The target is the nucleoid-associated protein MESMUL_09060 from Sutterellaceae.

Target sequence: MRGNINSLMAQAAKMQQNLQRLQSELANVEVTGEAGSGAVKVTMTCKYVCKQIQIDPSLYDEDRDMIEDLVTAAVNAALKEVERTTQERMKVATAGMPLPPGMRF

Starting binder: NKEEKEKKLKEIEEYAEEFLDELLIIMAILMNIAKVLFSFKFEKYLAGGMSKEEAKKKIKAKKKEFISNLADWAKKELEELKKDVEELKKEVLN

Backbone model:
């Protein structure tokens, strides 16, 4: 009993430290979403701040609707990359901690 | 003798107090972990298009479930401590 709770305390403290560090670092983690074979690229932080939109100059000859659709697709791709990256880093930060029975996050 | 029994009973009480302090510390740590993890879930709900009010309601329900599970776990640990303390005191008084 006592040895078990001390082990859980040490592991929980390490996990808390890892998660606090991750929370502060995600604002600096950038991902890129693309559309149109890279003709539109959106760079976004994992705290959902858009840093840059890059549109290939060749697209300026295209219909407005096509450009708008590609930007939309690139933004949605960037949002998907934020989710994937955040979840991957959370999995690493929470790795190896056995939770008490009956508890979930 | 009487003095030796009193010393052992005091040691049992100190063990129980230390265990309780450690249990409270780990509960506080688990609460902080949960706050961070629920903040990530809240952000994910908003990014998926959920309204702020819907996301708050869903997170509130998850927090309630977590608090209930944490309380149940702590109650089980306290009941086991009580049993251990009673057994140790019984051995000293016999």
């Amino acid at each position: 009993m006592r040895g078990n709770i001390n082990s859980l305390m040490a592991q929980a403290a390490k996990m808390q430290q890892n998660l606090q560090r991750l929370q502060s670092e995600l604002a600096n983690v950038e991902v890129t979403g693309e559309a149109g074979s890279g003709a539109v690229k959106v760079t976004m932080t994992c705290k959902y701040v858009c840093k840059q939109i890059q549109i290939d100059p060749s697209l300026y000859d295209e219909d407005r609707d096509m450009i708008e659709d590609l930007v939309t697709a690139a933004v949605n791709a960037a949002l998907k990359e934020v989710e994937r990256t955040t979840q991957e880093r959370m999995k690493v930060a929470t790795a190896g901690m056995p939770l008490p029975p009956g508890m979930r996050f | 003798n009487k003095e030796e029994k009193e010393k052992k009973l005091k040691e049992i009480e100190e063990y129980a107090e230390e265990f309780l302090d450690e249990l409270l510390i780990i509960m506080a740590i688990l609460m902080n972990i949960a706050k961070v993890l629920f903040s990530f879930k809240f952000e994910k709900y908003l990014a998926g298009g959920m309204s702020k009010e819907e996301a708050k309601k869903k997170i509130k329900a998850k927090k309630k479930e977590f608090i209930s599970n944490l309380a149940d776990w702590a109650k089980k640990e306290l009941e086991e401590l009580k049993k251990d303390v009673e057994e140790l005191k019984k051995e000293v008084l016999n």

All structures and binding outcomes here are computed predictions, not measurements.

The first trial is S39->G, in binder helix 1. Predicted call: no difference. Serine only grazes target Q23, and glycine makes no steady contact. Elsewhere, binder L37 reaches target T94, while binder I33 loses target F105 and binder N69 loses its hydrogen bond to the target G102 backbone. The starting design remains the incumbent, the best so far.

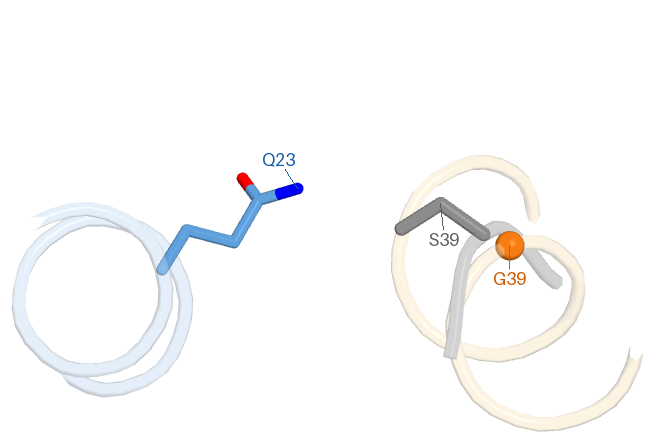
S39->G beside target Q23, with the old side chain gray, the new one orange and target residues blue. Each close-up shows one of several predicted models, with close polar atoms joined by dashes; the text counts only contacts that most of the models share.

The predicted binding outcome for Y15->V, compared with the incumbent, is a wash. In helix 1, the tyrosine rests against target R2. The shorter valine loses that contact, and the salt bridge from binder E18 to R2 also goes, so both seem dispensable. Y15 stays.

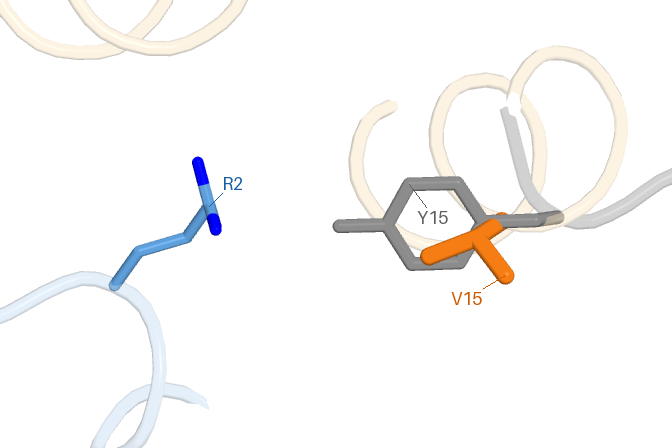
Y15->V near target R2.

Here is the call for L30->F/L37->F: predicted binding is up. In helix 1, position 30 trades target M103 for L8, M97 and P100. Position 37 keeps target L19 and F105 and adds M90 and T94. Binder N32 also meets target Q16. The larger rings plausibly fill this mostly nonpolar surface better, though neither change can be credited alone. Both enter the incumbent.

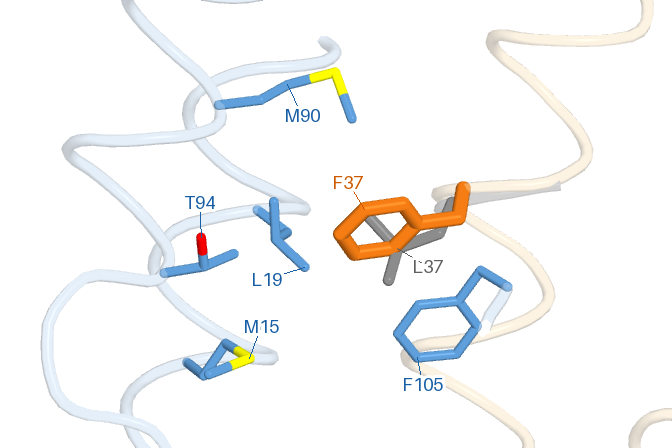
L37->F among target M15, L19, M90, T94 and F105.

N32->D is predicted to be binding-neutral. This helix 1 residue still lies against target Q16, and the carboxylate adds a hydrogen bond to it. That bond may do little more than replace bonds to water. N32 stays.

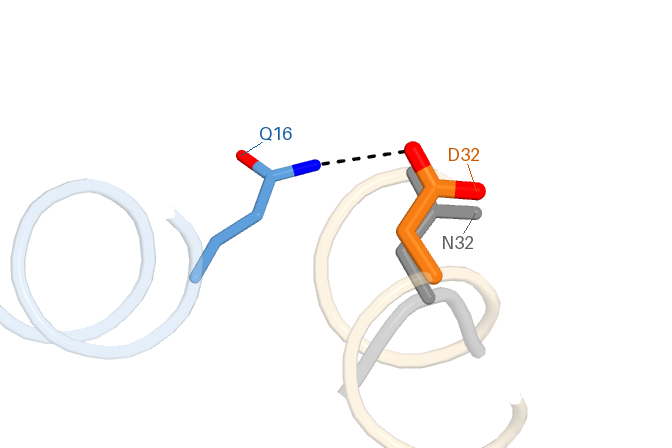
N32->D beside target Q16.

I29->M/N32->S vs. the incumbent: weaker predicted binding. In helix 1, methionine covers target A12 and A13 as isoleucine does, and serine swaps packing against target Q16 for a hydrogen bond. Binder F19 gains target M1 and binder W73 gains P101, but binder F30 and L70 lose target M97 and M103, respectively. Flexible methionine or reduced packing at 32 could be responsible, and both changes are dropped.

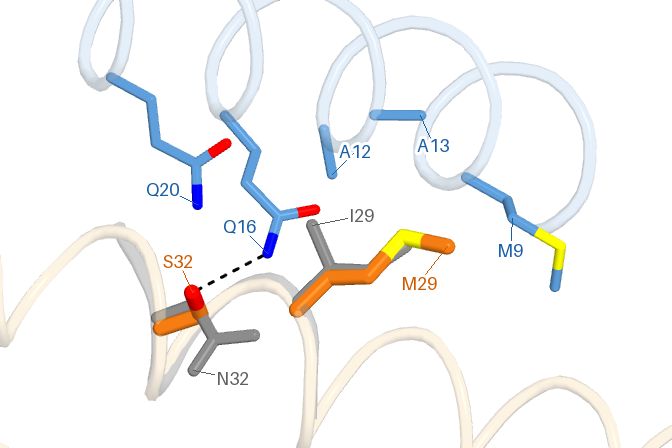
I29->M/N32->S facing target M9, A12, A13, Q16 and Q20.

N32->H — predicted call: worse. Histidine keeps the contact with target Q16 and adds a hydrogen bond to Q20, while binder I33 gains target L19. These contacts do not explain the loss, and the change is discarded.

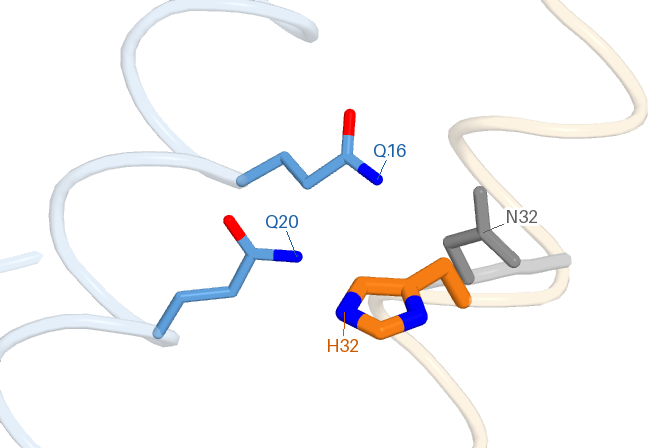
N32->H with target Q16 and Q20.

Against the incumbent, the predicted outcome for F37->S/E80->W is a loss. Beforehand, binder F37 sits among target L19, M90, T94 and F105, while E80, in helix 2, only brushes target R2. The variant cannot be placed on the target with confidence. Losing the ring from a nonpolar patch is the likelier cause, but the tryptophan may contribute. Neither is kept.

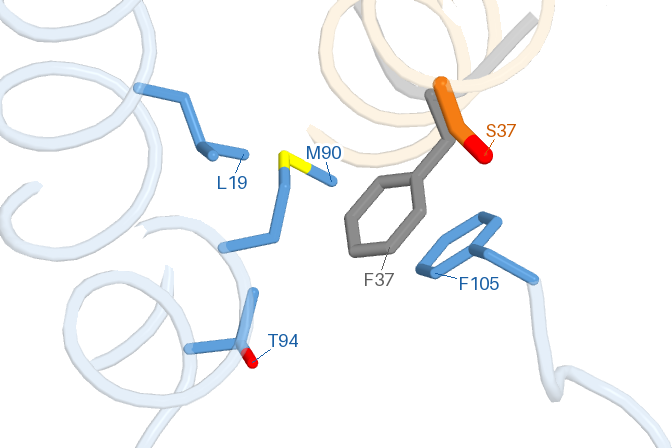
F37->S with target L19, M90, T94 and F105.

For L23->I, the call is that predicted binding is flat. Leucine, in helix 1, touches target I5, and isoleucine, which branches closer to the backbone, has no steady partner. The contact appears to matter little. L23 stays.

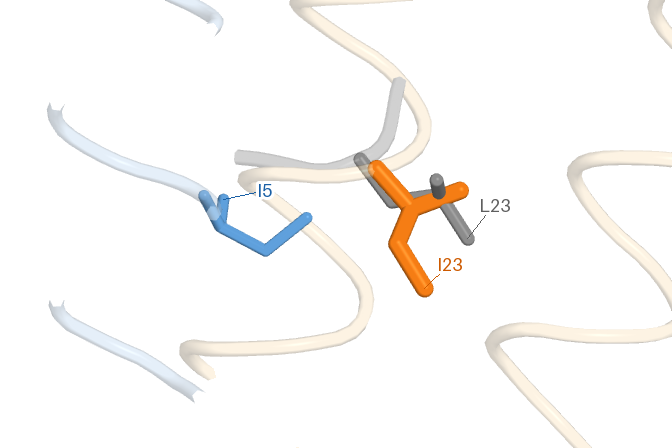
L23->I near target I5.

F40->D is a predicted loss for binding. The helix 1 ring spans target Q23, L26 and M90, whereas aspartate retains only M90. Binder I33 gains target L19, but the hydrogen bond from binder S39 to target Q23 and the salt bridge from binder K44 to target E83 disappear. A short, charged side chain probably suits this greasy patch poorly. F40 stays.

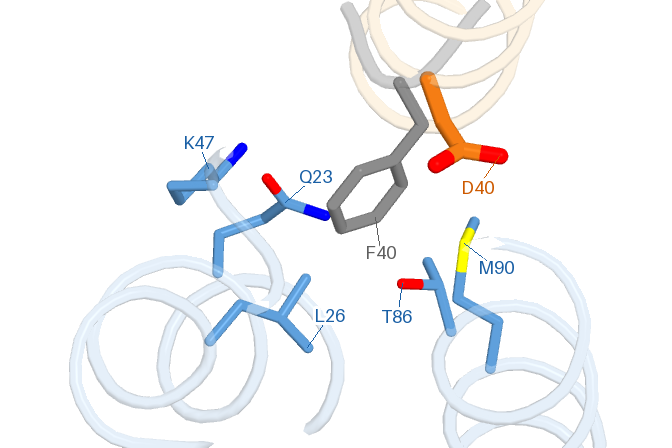
F40->D with target Q23, L26, K47, T86 and M90.

A47->N/E80->D vs. the incumbent: equivalent in predicted binding. Asparagine, in helix 1, keeps alanine's contact with target Y48 and adds a hydrogen bond to it. Position 80 goes from skimming target R2 to touching M1. Binder F30 trades target M97 for P98, binder F40 gains target T86, and binder S39 loses its bond to target Q23. These shifts may cancel out, and neither change is adopted.

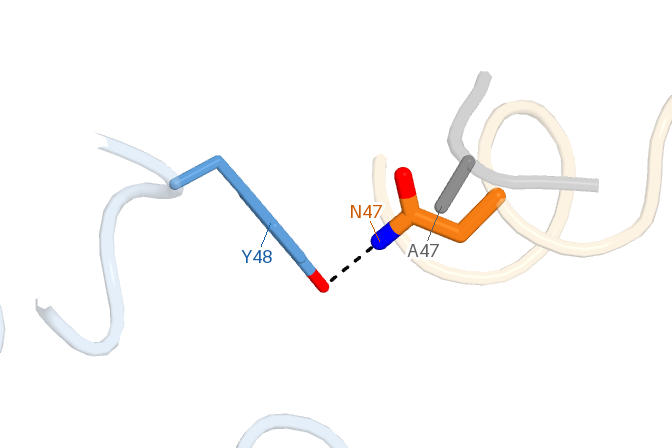
A47->N beside target Y48, with the old binder laid onto the new pose.

Y15->F — predicted call: no difference. The incumbent's tyrosine makes only glancing contact with target R2. Without the hydroxyl, the ring settles against target M1 and R2, while binder V36 loses target L19. As with valine, contact with the target's N-terminus seems to count for little. Y15 stays.

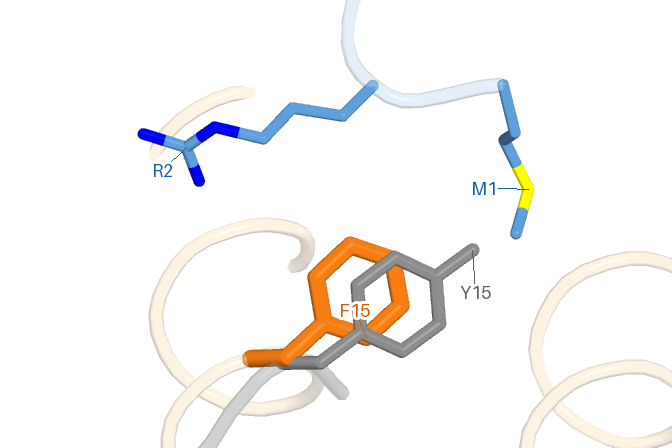
Y15->F near target M1 and R2.

The predicted binding outcome for I33->N, relative to the incumbent, is a large loss. Isoleucine sits in helix 1 against target A12, M15, Q16 and F105, and with asparagine no reliable binding arrangement emerges. A similarly sized but polar side chain probably cannot satisfy its hydrogen bonding in this mostly nonpolar site. I33 stays.

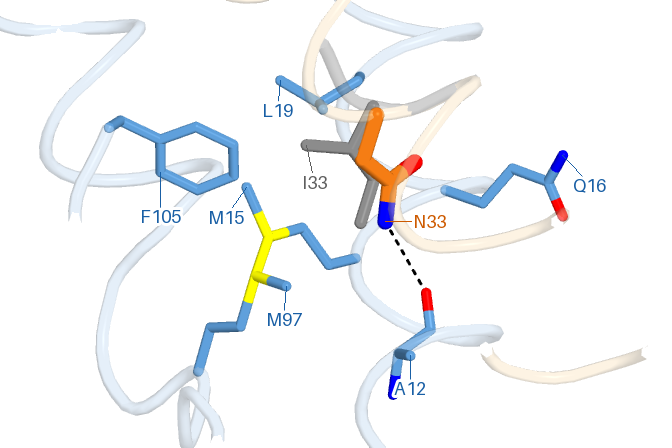
I33->N among target A12, M15, Q16, L19, M97 and F105.

Here is the call for G48->Y: predicted binding is up. Glycine, in helix 1, has no lasting contact, whereas tyrosine lies against target L79 and hydrogen-bonds to target E83. Binder E43 also gains the target's own Y48 and binder W73 gains P101, though binder F30 loses target M97. The ring and hydroxyl appear to extend the interface onto a mixed nonpolar and acidic patch. The change joins the incumbent.

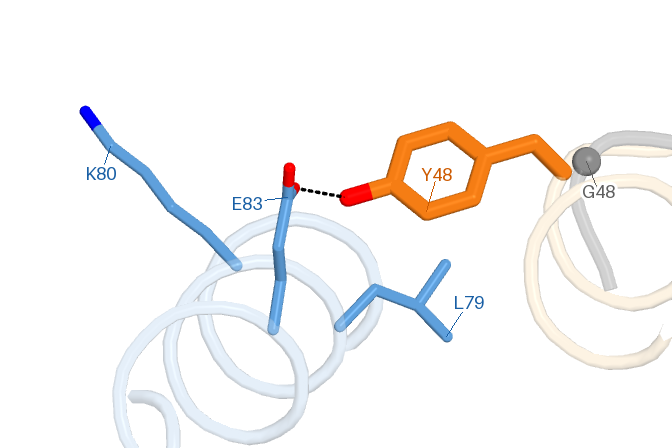
G48->Y facing target L79, K80 and E83.

N69->D/E77->D is a predicted loss for binding. In helix 2, position 69 slips from resting on target G102 to hardly reaching it, and position 77 has no steady contact before or after. Binder F30 regains target M97, but binder Y15 and V36 lose target R2 and Q23, respectively. A charge beside the target's loop, or aspartate's poor helix propensity at either site, could explain the result. Both changes are dropped.

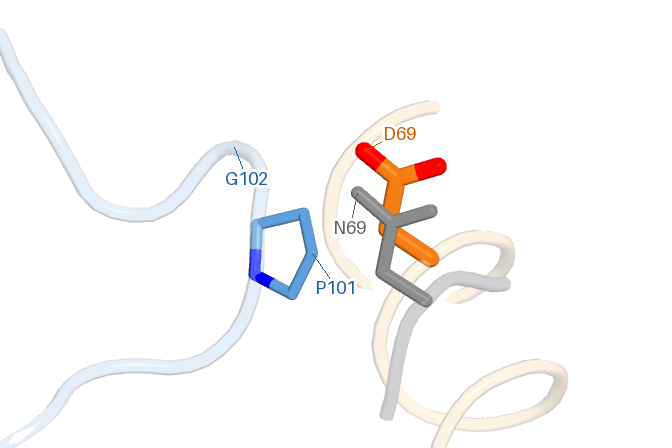
N69->D near target P101 and G102.

I26->T vs. the incumbent: stronger predicted binding. Isoleucine, in helix 1, contacts target I5, L8 and M9, and the smaller threonine keeps L8 and M9. Nearby, binder E22 now lies against target I5 and N6 and hydrogen-bonds to N6. Less bulk may let the helices settle together more favorably. T26 is carried forward.

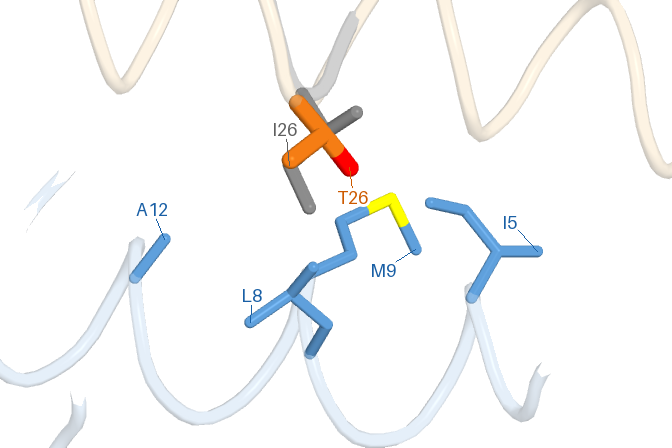
I26->T with target I5, L8, M9 and A12.

E43->Q — predicted call: worse. Glutamate, in helix 1, forms a salt bridge with target K47 and leans on target Y48, while glutamine makes only faint contact with either. Since the shape is nearly unchanged, the missing charge is the likely cause. E43 stays.

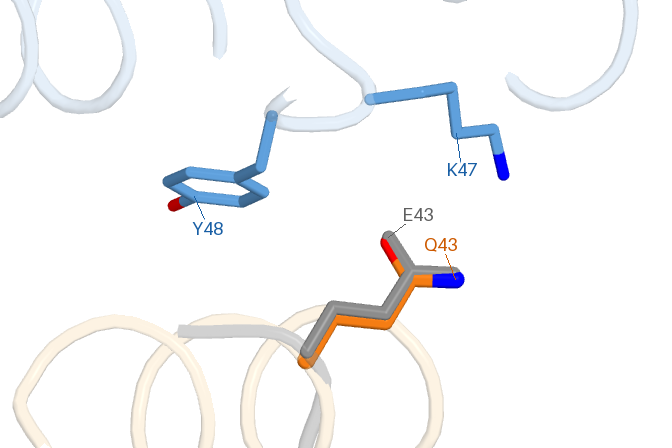
E43->Q beside target K47 and Y48.

The overall best design carries I26->T/L30->F/L37->F/G48->Y. Its predicted binding is far better than the starting design's, and its interface is modelled with confidence.

Final binder: NKEEKEKKLKEIEEYAEEFLDELLITMAIFMNIAKVFFSFKFEKYLAYGMSKEEAKKKIKAKKKEFISNLADWAKKELEELKKDVEELKKEVLN

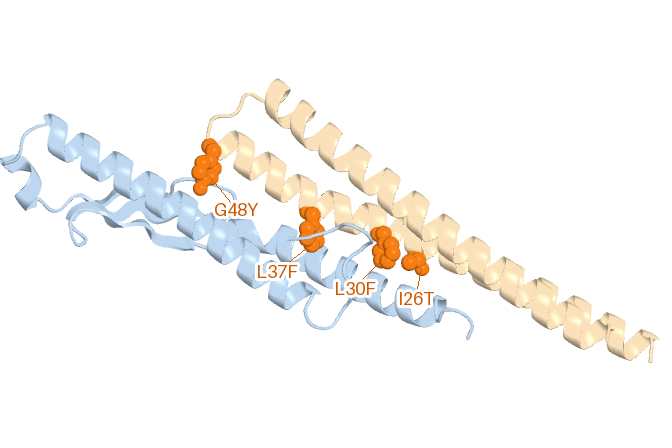
The final complex, with the target pale blue, the binder pale orange and side chains that differ from the start as orange spheres.

The predictions favor a long nonpolar face on binder helix 1. Isoleucine suits position 33, against target A12, M15 and L19. Phenylalanines at 30 and 37, favored as a pair, bridge the target's helical surface and its C-terminal loop, and F40 covers target L26 and M90. Helix 2 backs these up along target P100 to M103 through binder F66, N69, L70 and W73.

Toward the ends of helix 1's binding face, the predictions favor a modest threonine at 26, a negative charge at 43 for target K47, and tyrosine at 48 for target L79 and E83. Positions 15, 23 and 39 tolerate the changes tried. The predictions argue against polar replacements at 33 and 40, and probably at 37, as well as histidine at 32 and the pairs I29->M/N32->S and N69->D/E77->D. An added hydrogen bond is not enough by itself, since none of the variants that add one at 32 or 47 improves predicted binding.